Mutating a nanobody against DNA polymerase III subunit epsilon

The target is bacterial DNA polymerase III subunit epsilon: MIDTYVAIDLETTGTNPAEDRIIEVGAAKVECGRVVSTFSTFVNPQISISPRITSLTGITDEDVAGAPVIADIIADMIAYTKDVPILGHNVIFDYSFIKKAAANSKLEYAKEGIDTLKIAQRILPDVPHKNLPALCEHFKIDPGKSHRALDDAISASKLYYALYAVNPEDEMFNKAMVLNYSVKKDSPITPAQKKYLTALAQYHNVAVTVPIDSMTKSQASRMIDGIIGQYGRIPVY

The starting nanobody, numbered sequentially rather than by an antibody scheme, is: QVQLQESGGGLVQPGGSLRLSCAASGTLVRENIMGWYRQAPGKERELVASIYPSGLPVYAESVEGRFTISRDNVKNTLYLQMNSLKPEDTAMYYCRDEDTDSWGQGTQVTVSS

Co-folded model of the target and the binder:
């Protein structure tokens, strides 16, 4: 089995690496099944964190206010993962955010990955829920006591060995796969989003300081969700 | 040529503290990944802590919460503050410039009652 890697997990403002931003990094360098070091930090996304994201992650604007911005640390993240594959649960999402951040800083990033979700899908076809919390419960893995991203990175590493113990002869444990993400820009704001955002801002008397016509689809969605979360929907009569 | 000179080691009781220093020349501690490693008798050299160019630290799990890596970019010096020392921390401690793979000669830390 591959037993030298960096386990990594990110917390983000959403699921779209083109428009959403990293707010926490947790990484653990593993050698021969042992965590030998950790890399952990909050990241200042330079935008407000929505109440939905705070509910999911426990991370507030106050938690990230004093943290470095991604441009200050992306080179260090790349260096920390050098020469070994990365490991994570659905690791393509973490890779995609890192590759986008690297591209924004004119840095190259290309990695092989070990995806514990894909391994679980192959090894445990009859287990109905394969998200990280469900699999940790299935294997009695302690989800941790500290930073959420770092705890999840370590949990994914423990899950990898638990999956190995189920079927140690599977060849999937002997290979890391090339991770692919093409850096792309999000689509422009749609006419429907523009109409709805304009109506929502006018109804609640909220100033929109970014030109609406210059927004992306994801920026508009986040602003709409933020206004609804703080002020409510426009009532339907 | 990179030269690294450690100092600040010694004998200390369990629960005590020490601060190690590493004076660097021929390299800039602010620009390279700088680290502290240790080697106990009969064991392999292991990472204790590193500091990355952004200032972000990396710690071995065994020392997290007890040790603090830092640097003084003006003095070009790397530090390791070691608190709550245990007998298991007894080792020769080495400064390393990871980008050039350069090592100091080491400073002995002994934790004994």
């Amino acid at each position: 089995m591959i037993d030298t890697y960096v386990a990594i997990d990110l917390e983000t403002t959403g699921t779209n690496p083109a428009e959403d931003r990293i707010i926490e990094v947790g990484a653990a360098k593993v050698e021969c099944g042992r965590v030998v070091s950790t890399f952990s930090t909050f990241v200042n996304p330079q935008i407000s964190i929505s109440p939905r994201i705070t509910s999911l992650t426990g991370i507030t604007d106050e938690d990230v206010a004093g943290a470095p911005v991604i441009a200050d640390i992306i080179a260090d993240m790349i260096a920390y993962t050098k020469d070994v594959p990365i490991l994570g649960h659905n690791v393509i999402f973490d890779y995609s955010f890192i590759k986008k951040a690297a591209a924004n800083s004119k840095l190259e990033y290309a990695k092989e990955g070990i995806d514990t979700l894909k391994i679980a899908q192959r090894i445990l076809p009859d287990v109905p829920h394969k998200n990280l919390p469900a699999l940790c419960e299935h294997f009695k893995i302690d989800p941790g006591k500290s930073h959420r991203a770092l705890d999840d990175a370590i949990s994914a590493s423990k899950l990898y060995y638990a999956l190995y113990a189920v079927n140690p002869e599977d060849e999937m444990f002997n290979k890391a796969m090339v991770l692919n993400y093409s850096v792309k820009k999000d689509s422009p704001i749609t006419p429907a989003q523009k109409k709805y955002l304009t109506a929502l801002a006018q109804y609640h008397n909220v100033a929109v300081t970014v030109p609406i016509d210059s927004m992306t689809k994801s920026q508009a969605s986040r602003m709409i969700d933020g206004i609804i979360g703080q002020y409510g929907r426009i009532p339907v009569y | 040529q990179v030269q690294l000179q450690e100092s600040g080691g010694g004998l200390v009781q369990p629960g005590g503290s020490l601060r190690l220093s590493c004076a660097a020349s021929g390299t800039l501690v602010r620009e390279n990944i700088m680290g502290w490693y240790r080697q106990a008798p009969g064991k392999e050299r292991e990472l204790v802590a590193s500091i990355y160019p952004s200032g972000l630290p990396v710690y071995a799990e065994s020392v997290e919460g007890r040790f603090t890596i830092s640097r003084d970019n003006v003095k070009n010096t790397l530090y390791l503050q070691m608190n709550s020392l245990k007998p298991e921390d007894t080792a020769m401690y080495y400064c390393r410039d990871e980008d050039t793979d350069s090592w100091g000669q080491g400073t002995q830390v002994t934790v004994s009652s």

All structures and binding outcomes here are computed predictions, not measurements.

1. The first variant changes binder Tyr59 to Thr in CDR2, where the tyrosine's backbone hydrogen-bonds to the backbone of target Thr38. Is there any binding penalty? None; the model predicts a gain. Thr59 makes the same backbone bond, so the contacts do not explain the improvement, though they suggest that the aromatic ring is dispensable. This variant becomes the parent sequence, meaning the best design so far, on which further mutations are made.

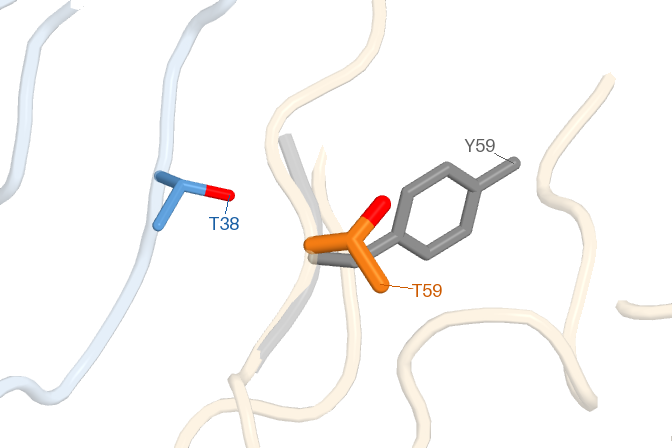
Binder Tyr59 to Thr beside target Thr38, with the old side chain gray, the new one orange and the target blue. Each close-up shows one of several predicted models, with close polar atoms joined by dashes; a bond that most other predictions lack is treated as absent in the text.

2. This variant changes Tyr52 to Phe and Thr59 to Val, both in CDR2. Tyr52 rests against target Asp76, Ala79 and Tyr80, while Thr59 holds the backbone bond to target Thr38. Does it bind more tightly or more loosely than the parent sequence? Far more loosely, by prediction, and it is dropped. No reliable binding arrangement emerges. Each mutation removes a hydroxyl group, but this pair alone cannot show which loss matters.

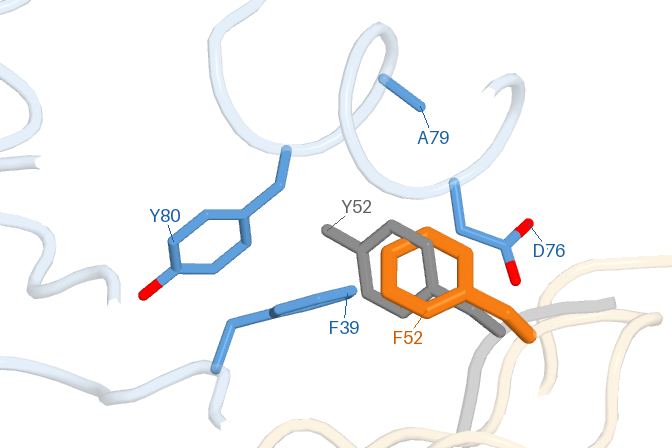
Binder Tyr52 to Phe, with target Phe39, Asp76, Ala79 and Tyr80.

3. In CDR2, Pro53 only grazes target Asp76, whereas Leu56 lies against target Phe39, Thr41 and Ile73. Does changing Pro53 to Asn and Leu56 to Phe undermine what the parent sequence does well? Yes, predicted binding falls sharply, and neither mutation is kept. The model cannot place the binder with confidence. Losing proline may loosen the loop, or the phenyl ring may be too bulky for leucine's place.

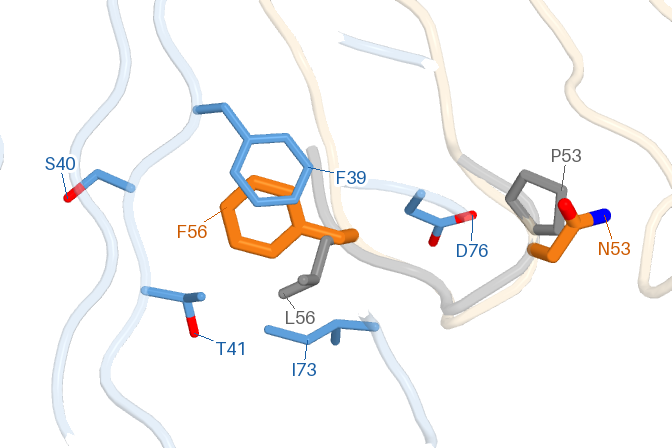
Binder Leu56 to Phe and Pro53 to Asn, with target Phe39, Thr41, Ile73 and Asp76.

4. The next variant combines Tyr52 to Ser with Pro57 to Lys in CDR2. Tyr52 covers the target helix at Asp76, Ala79 and Tyr80, and Pro57 brushes target Thr38 and Phe39. Is there a cost to binding? Yes, a large predicted one, so the parent sequence stands. There is no dependable complex to inspect. Serine is too small to cover the surface that a ring does, which is a plausible cause, although the lysine may contribute.

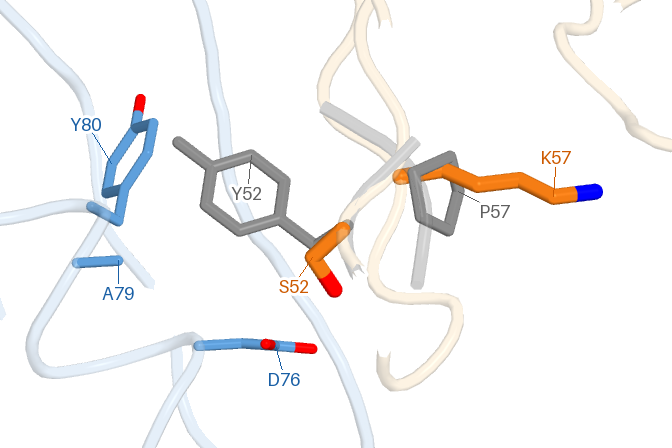
Binder Tyr52 to Ser and Pro57 to Lys, overlaid on the earlier pose, with target Asp76, Ala79 and Tyr80.

5. Here the CDR2 mutations are Pro53 to Leu and Val58 to Tyr. The proline hardly meets target Asp76, but the valine nestles against target Phe39 and Tyr80. Is binding tighter or looser than in the parent sequence? It is predicted to be much looser, and the variant is discarded. Its position on the target is uncertain. Tyrosine may crowd the two aromatic rings that accommodate a compact valine, though its effect is not separated from that of Leu53.

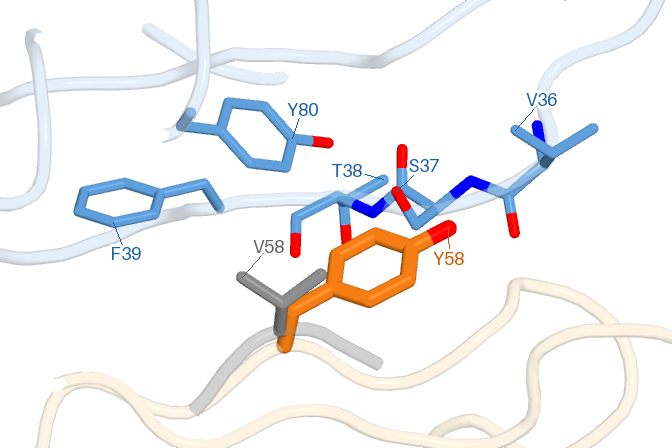
Binder Val58 to Tyr, overlaid on the earlier pose, with target Ser37, Thr38, Phe39 and Tyr80.

6. Binder Leu56 and Val58 share target Phe39, with the leucine also reaching target Thr41 and Ile73 and the valine reaching Tyr80. Does changing Leu56 to Glu and Val58 to Ile weaken this interface? Yes, severely in the model, and both mutations are left behind. No convincing complex forms. Burying a carboxylate against a largely nonpolar patch is probably costly, and isoleucine's extra carbon may also fit poorly.

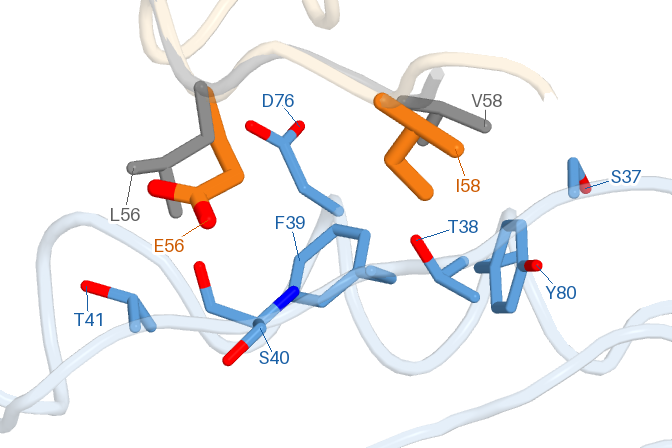
Binder Leu56 to Glu and Val58 to Ile, overlaid on the earlier pose, with target Phe39, Thr41, Asp76 and Tyr80.

7. This variant changes Ser54 to Arg and Pro57 to Leu in CDR2. Ser54 touches target Ile73 and hydrogen-bonds to target Asp76 through both backbone and side chain, while Pro57 skims target Thr38 and Phe39. Any penalty for binding? None; the predicted gain is large, and this becomes the parent sequence. Arg54 forms a salt bridge with target Asp72, hydrogen-bonds to that residue's backbone, lies against both aspartates and retains the backbone bond to Asp76. Leu57 still makes only glancing contact. The backbones of binder Gly55 and Leu56 gain hydrogen bonds to Asp76, and Leu56 now leans on that aspartate instead of target Thr41 and Ile73. A positive charge plausibly suits this acidic helix, and removing proline may let the loop settle around Asp76, but neither mutation can take sole credit.

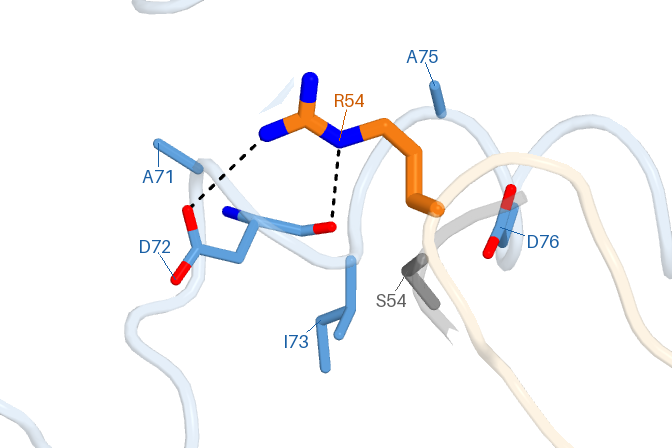
Binder Ser54 to Arg, with target Asp72, Ile73, Ala75 and Asp76.

8. Next come Glu31 to Arg in CDR1 and Thr59 to Ser in CDR2. Glu31 has no lasting contact with the target, and Thr59 pairs its backbone with that of target Thr38. Does the variant hold on more tightly or more loosely? More tightly, the model predicts, and both mutations join the parent sequence. Ser59 keeps the backbone bond, Arg31 finds no steady partner, and binder framework residue Glu61 now meets Thr38. The smaller serine might let the framework approach, or the charge reversal might suit the acidic target from a distance; the two effects are not separated.

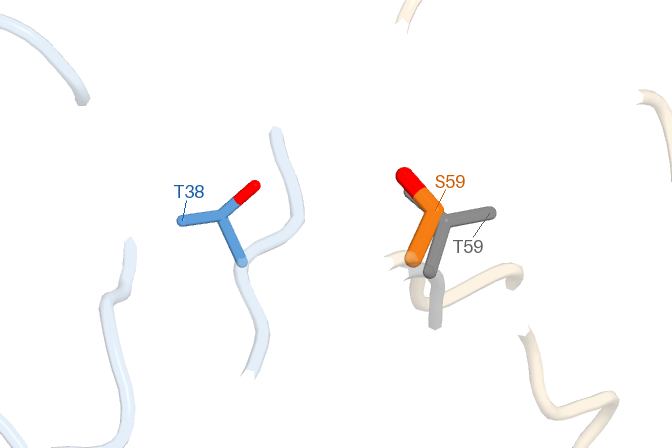
Binder Thr59 to Ser beside target Thr38.

9. Binder Pro53, in marginal contact with target Asp76, is now mutated alone. Does Pro53 to Leu undermine the parent sequence? Yes, predicted binding is weaker, and proline stays. Leu53 actually gains a backbone hydrogen bond to Asp76, so the contacts do not account for the loss. Proline's restricted backbone may help hold CDR2 in shape, a role that needs little direct contact.

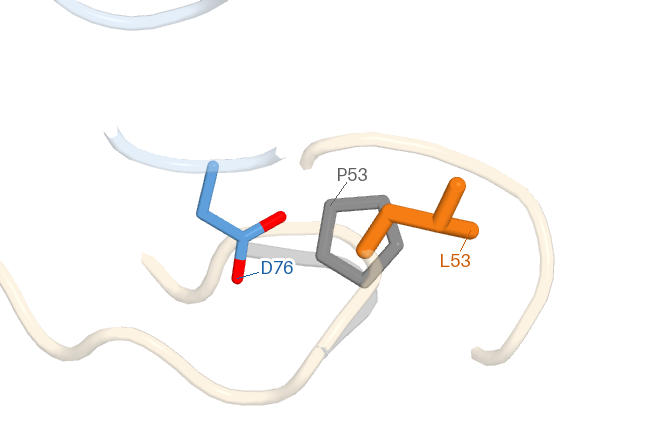
Binder Pro53 to Leu beside target Asp76.

10. Binder Leu57 only brushes target Thr38 and Phe39. Is there any penalty from Leu57 to Ile? None is predicted, and no bonus either, so the parent sequence keeps leucine. Isoleucine makes the same faint contacts, and moving the branch point probably matters little in a side chain so loosely engaged with the target.

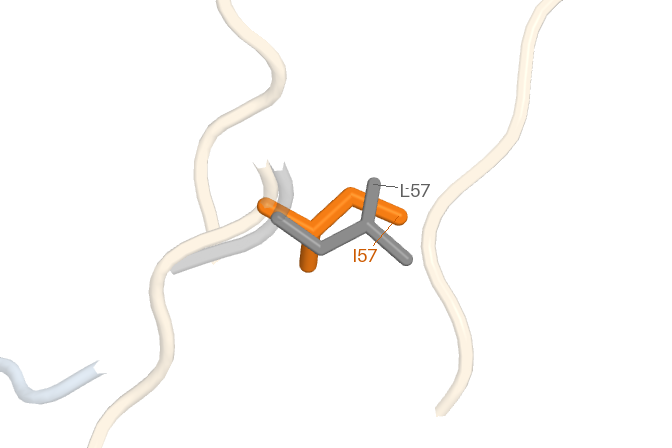
Binder Leu57 to Ile, with no target residue near enough to draw.

11. This variant changes binder Tyr52 to Arg and Leu56 to Trp. Tyr52 sits on target Asp76, Ala79 and Tyr80, while Leu56 contacts target Phe39 and Asp76 and bonds to the latter through its backbone. Is the result a tighter or a looser binder? A far looser one, as computed, and it is not retained. The model settles on no clear pose. Arginine may be a poor substitute for an aromatic ring even beside an aspartate, and tryptophan may overfill leucine's space.

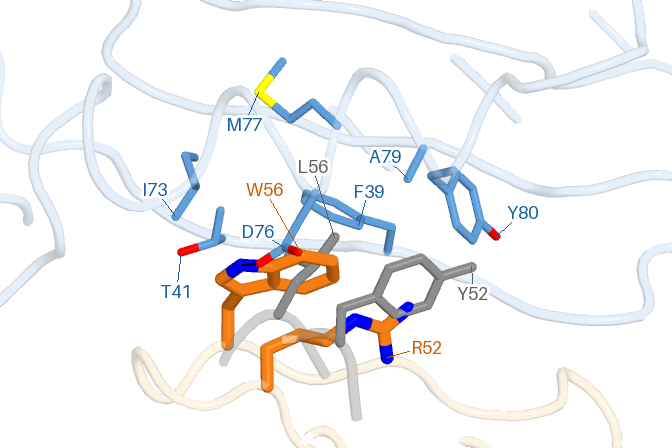
Binder Leu56 to Trp and Tyr52 to Arg, with target Phe39, Asp76, Ala79 and Tyr80.

12. Asp99, in the binder's CDR3, has no consistent contact with the target. Does Asp99 to Thr erode what the parent sequence achieves? No, the variant keeps pace in predicted binding, though it is not carried forward. Thr99 also lacks a steady partner, which suggests that this position lies outside the working interface.

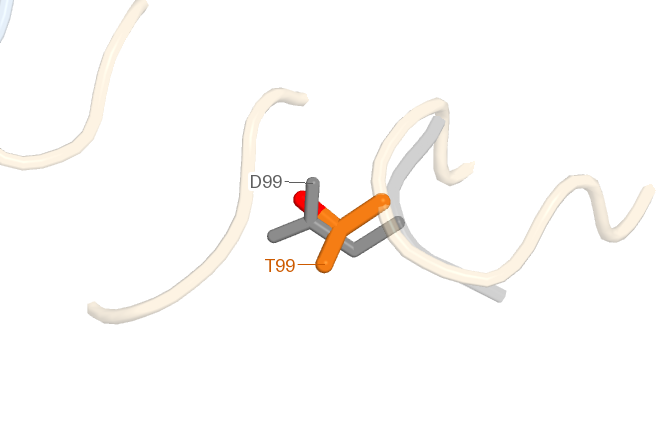
Binder Asp99 to Thr, with no target residue near enough to draw.

13. Binder Tyr52 to Thr replaces the ring lying on target Asp76, Ala79 and Tyr80 with a short side chain that still has a hydroxyl. Does binding pay a price? Yes, a heavy one in the prediction, and tyrosine stays. The binder can no longer be placed reliably. Because this mutation comes alone, it ties the loss to position 52, most likely because threonine cannot span the helix surface.

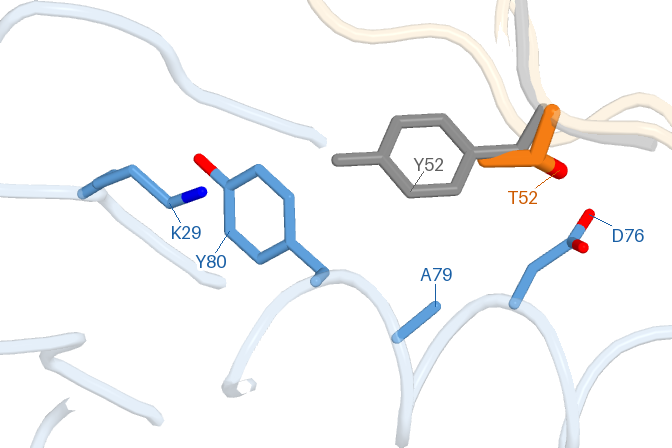
Binder Tyr52 to Thr, overlaid on the earlier pose, with target Lys29, Asp76, Ala79 and Tyr80.

14. Binder Tyr52 to Phe removes just the hydroxyl from the ring that meets those same three target residues. Does binding tighten or loosen? Neither; it is predicted to be about the same, and the parent sequence is unchanged. Phe52 preserves the contacts with Asp76, Ala79 and Tyr80, so the ring appears to be what counts. This casts suspicion on Thr59 to Val in variant 2, although that variant has a different parent sequence.

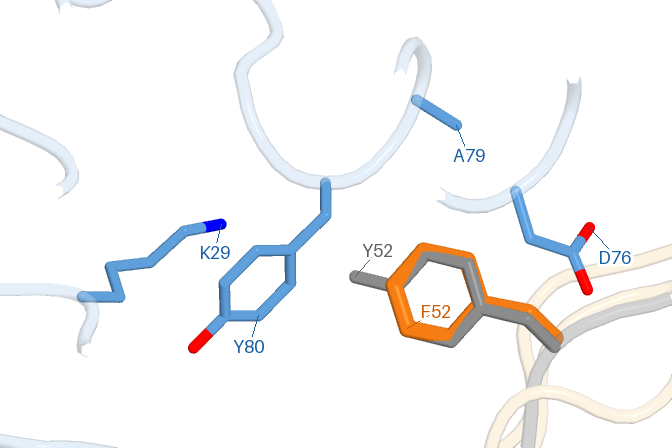
Binder Tyr52 to Phe, with target Lys29, Asp76, Ala79 and Tyr80.

15. Binder Leu56 fits against target Phe39 and Asp76, and its backbone hydrogen-bonds to the aspartate. Does Leu56 to Pro undercut this arrangement? Yes, modelled binding is far weaker, and the mutation is dropped. No trustworthy pose remains. Proline has no backbone NH to donate, reaches less far than leucine and constrains the loop, any of which could explain the loss.

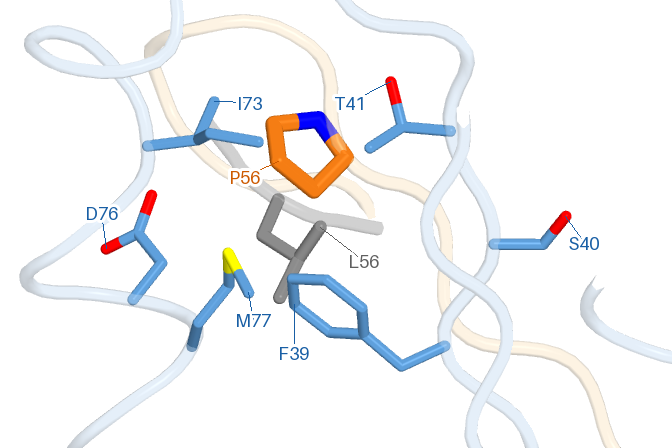
Binder Leu56 to Pro, with target Phe39, Thr41, Ile73 and Asp76.

16. This variant pairs Pro53 to Arg with Gly55 to Gln in CDR2. Pro53 scarcely reaches target Asp76, while Gly55 bonds to it through the backbone. Any binding penalty here? Yes, a large one is predicted, and the parent sequence stands. The model finds no well-defined complex. Proline and glycine both have unusual backbone preferences, so replacing them may distort the turn around Asp76, though the share of each is unknown.

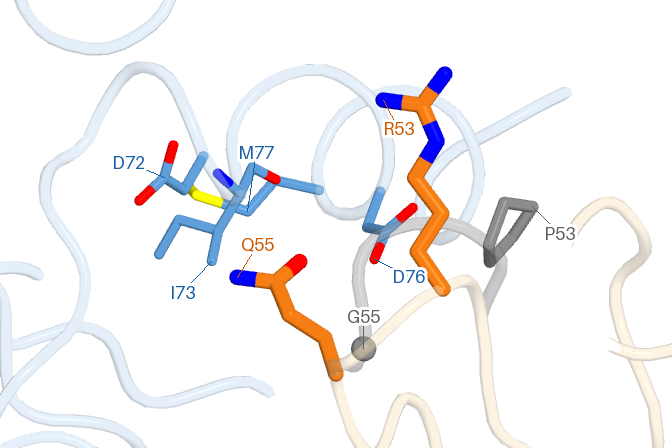
Binder Pro53 to Arg and Gly55 to Gln, overlaid on the earlier pose, with target Asp72, Ile73, Asp76 and Met77.

17. Binder Pro53 to Gly alters a light contact with target Asp76, and the accompanying Leu56 to Pro alters a residue that touches target Phe39 and bonds to Asp76. Does the pair bind more tightly or more loosely than the parent sequence? Much more loosely, by prediction, and it is set aside. The bound arrangement is unresolved. Pro56 alone produces a large loss in variant 15, so this result says little about glycine at position 53.

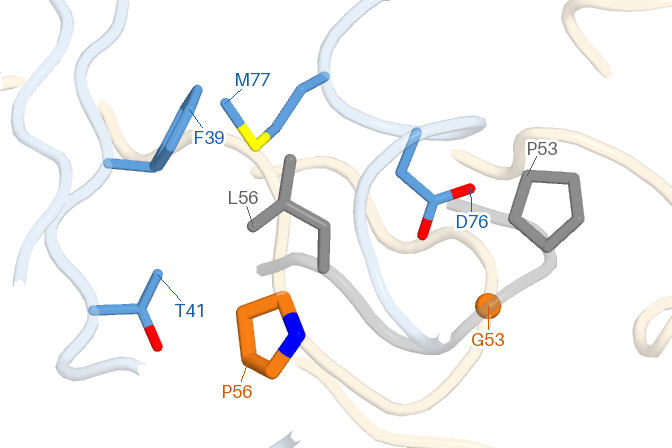
Binder Leu56 to Pro and Pro53 to Gly, overlaid on the earlier pose, with target Phe39, Thr41, Asp76 and Met77.

The best design overall is variant 8: QVQLQESGGGLVQPGGSLRLSCAASGTLVRRNIMGWYRQAPGKERELVASIYPRGLLVSAESVEGRFTISRDNVKNTLYLQMNSLKPEDTAMYYCRDEDTDSWGQGTQVTVSS

It differs from the start by Glu31 to Arg, Ser54 to Arg, Pro57 to Leu and Tyr59 to Ser. It is predicted to bind far better than the starting nanobody, and its interface is modelled with confidence.

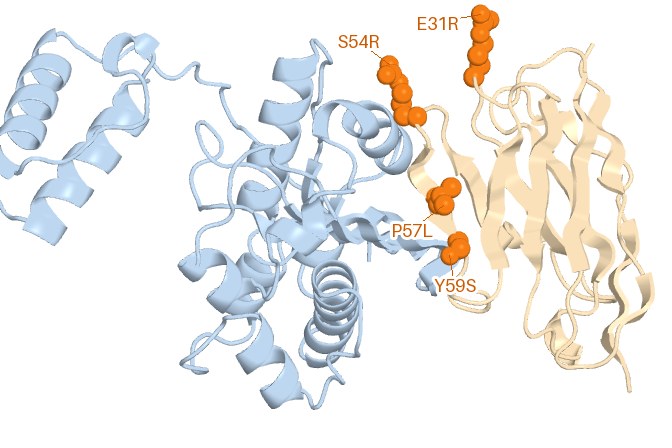
The final complex, with the target pale blue, the binder pale orange and the side chains that differ from the start as orange spheres.

The predictions favor a binder whose CDR2 bridges the target's helix at Asp76, Ala79 and Tyr80 and its strand at Ser37, Thr38 and Phe39. Binder position 52 calls for an aromatic ring, Tyr or Phe, against the helix. Moderately sized nonpolar side chains suit positions 56 and 58, with Leu56 on target Phe39 and Asp76, and Val58 on target Ser37, Phe39 and Tyr80.

The modelled hydrogen bonds rely on the binder's backbone. Arg54, Gly55 and Leu56 all bond to target Asp76, probably helped by the shape that Pro53 gives the loop. Arg54 and Leu57 are favored as a pair, although the salt bridge to target Asp72 does not persist in the final model, and Ile serves about as well at position 57. At position 59, which pairs with the backbone of target Thr38, the predictions favor a small hydroxyl-bearing residue: Thr, or Ser together with Arg31. Nearby, binder Glu61 rests on target Val35 and Thr38.

The predictions argue most directly against a small side chain at binder position 52, proline at 56 and leucine in place of Pro53. Bulky or charged residues at 56, larger ones at 58, valine at 59 and replacement of Gly55 also look unfavorable, though that evidence comes only from paired mutations.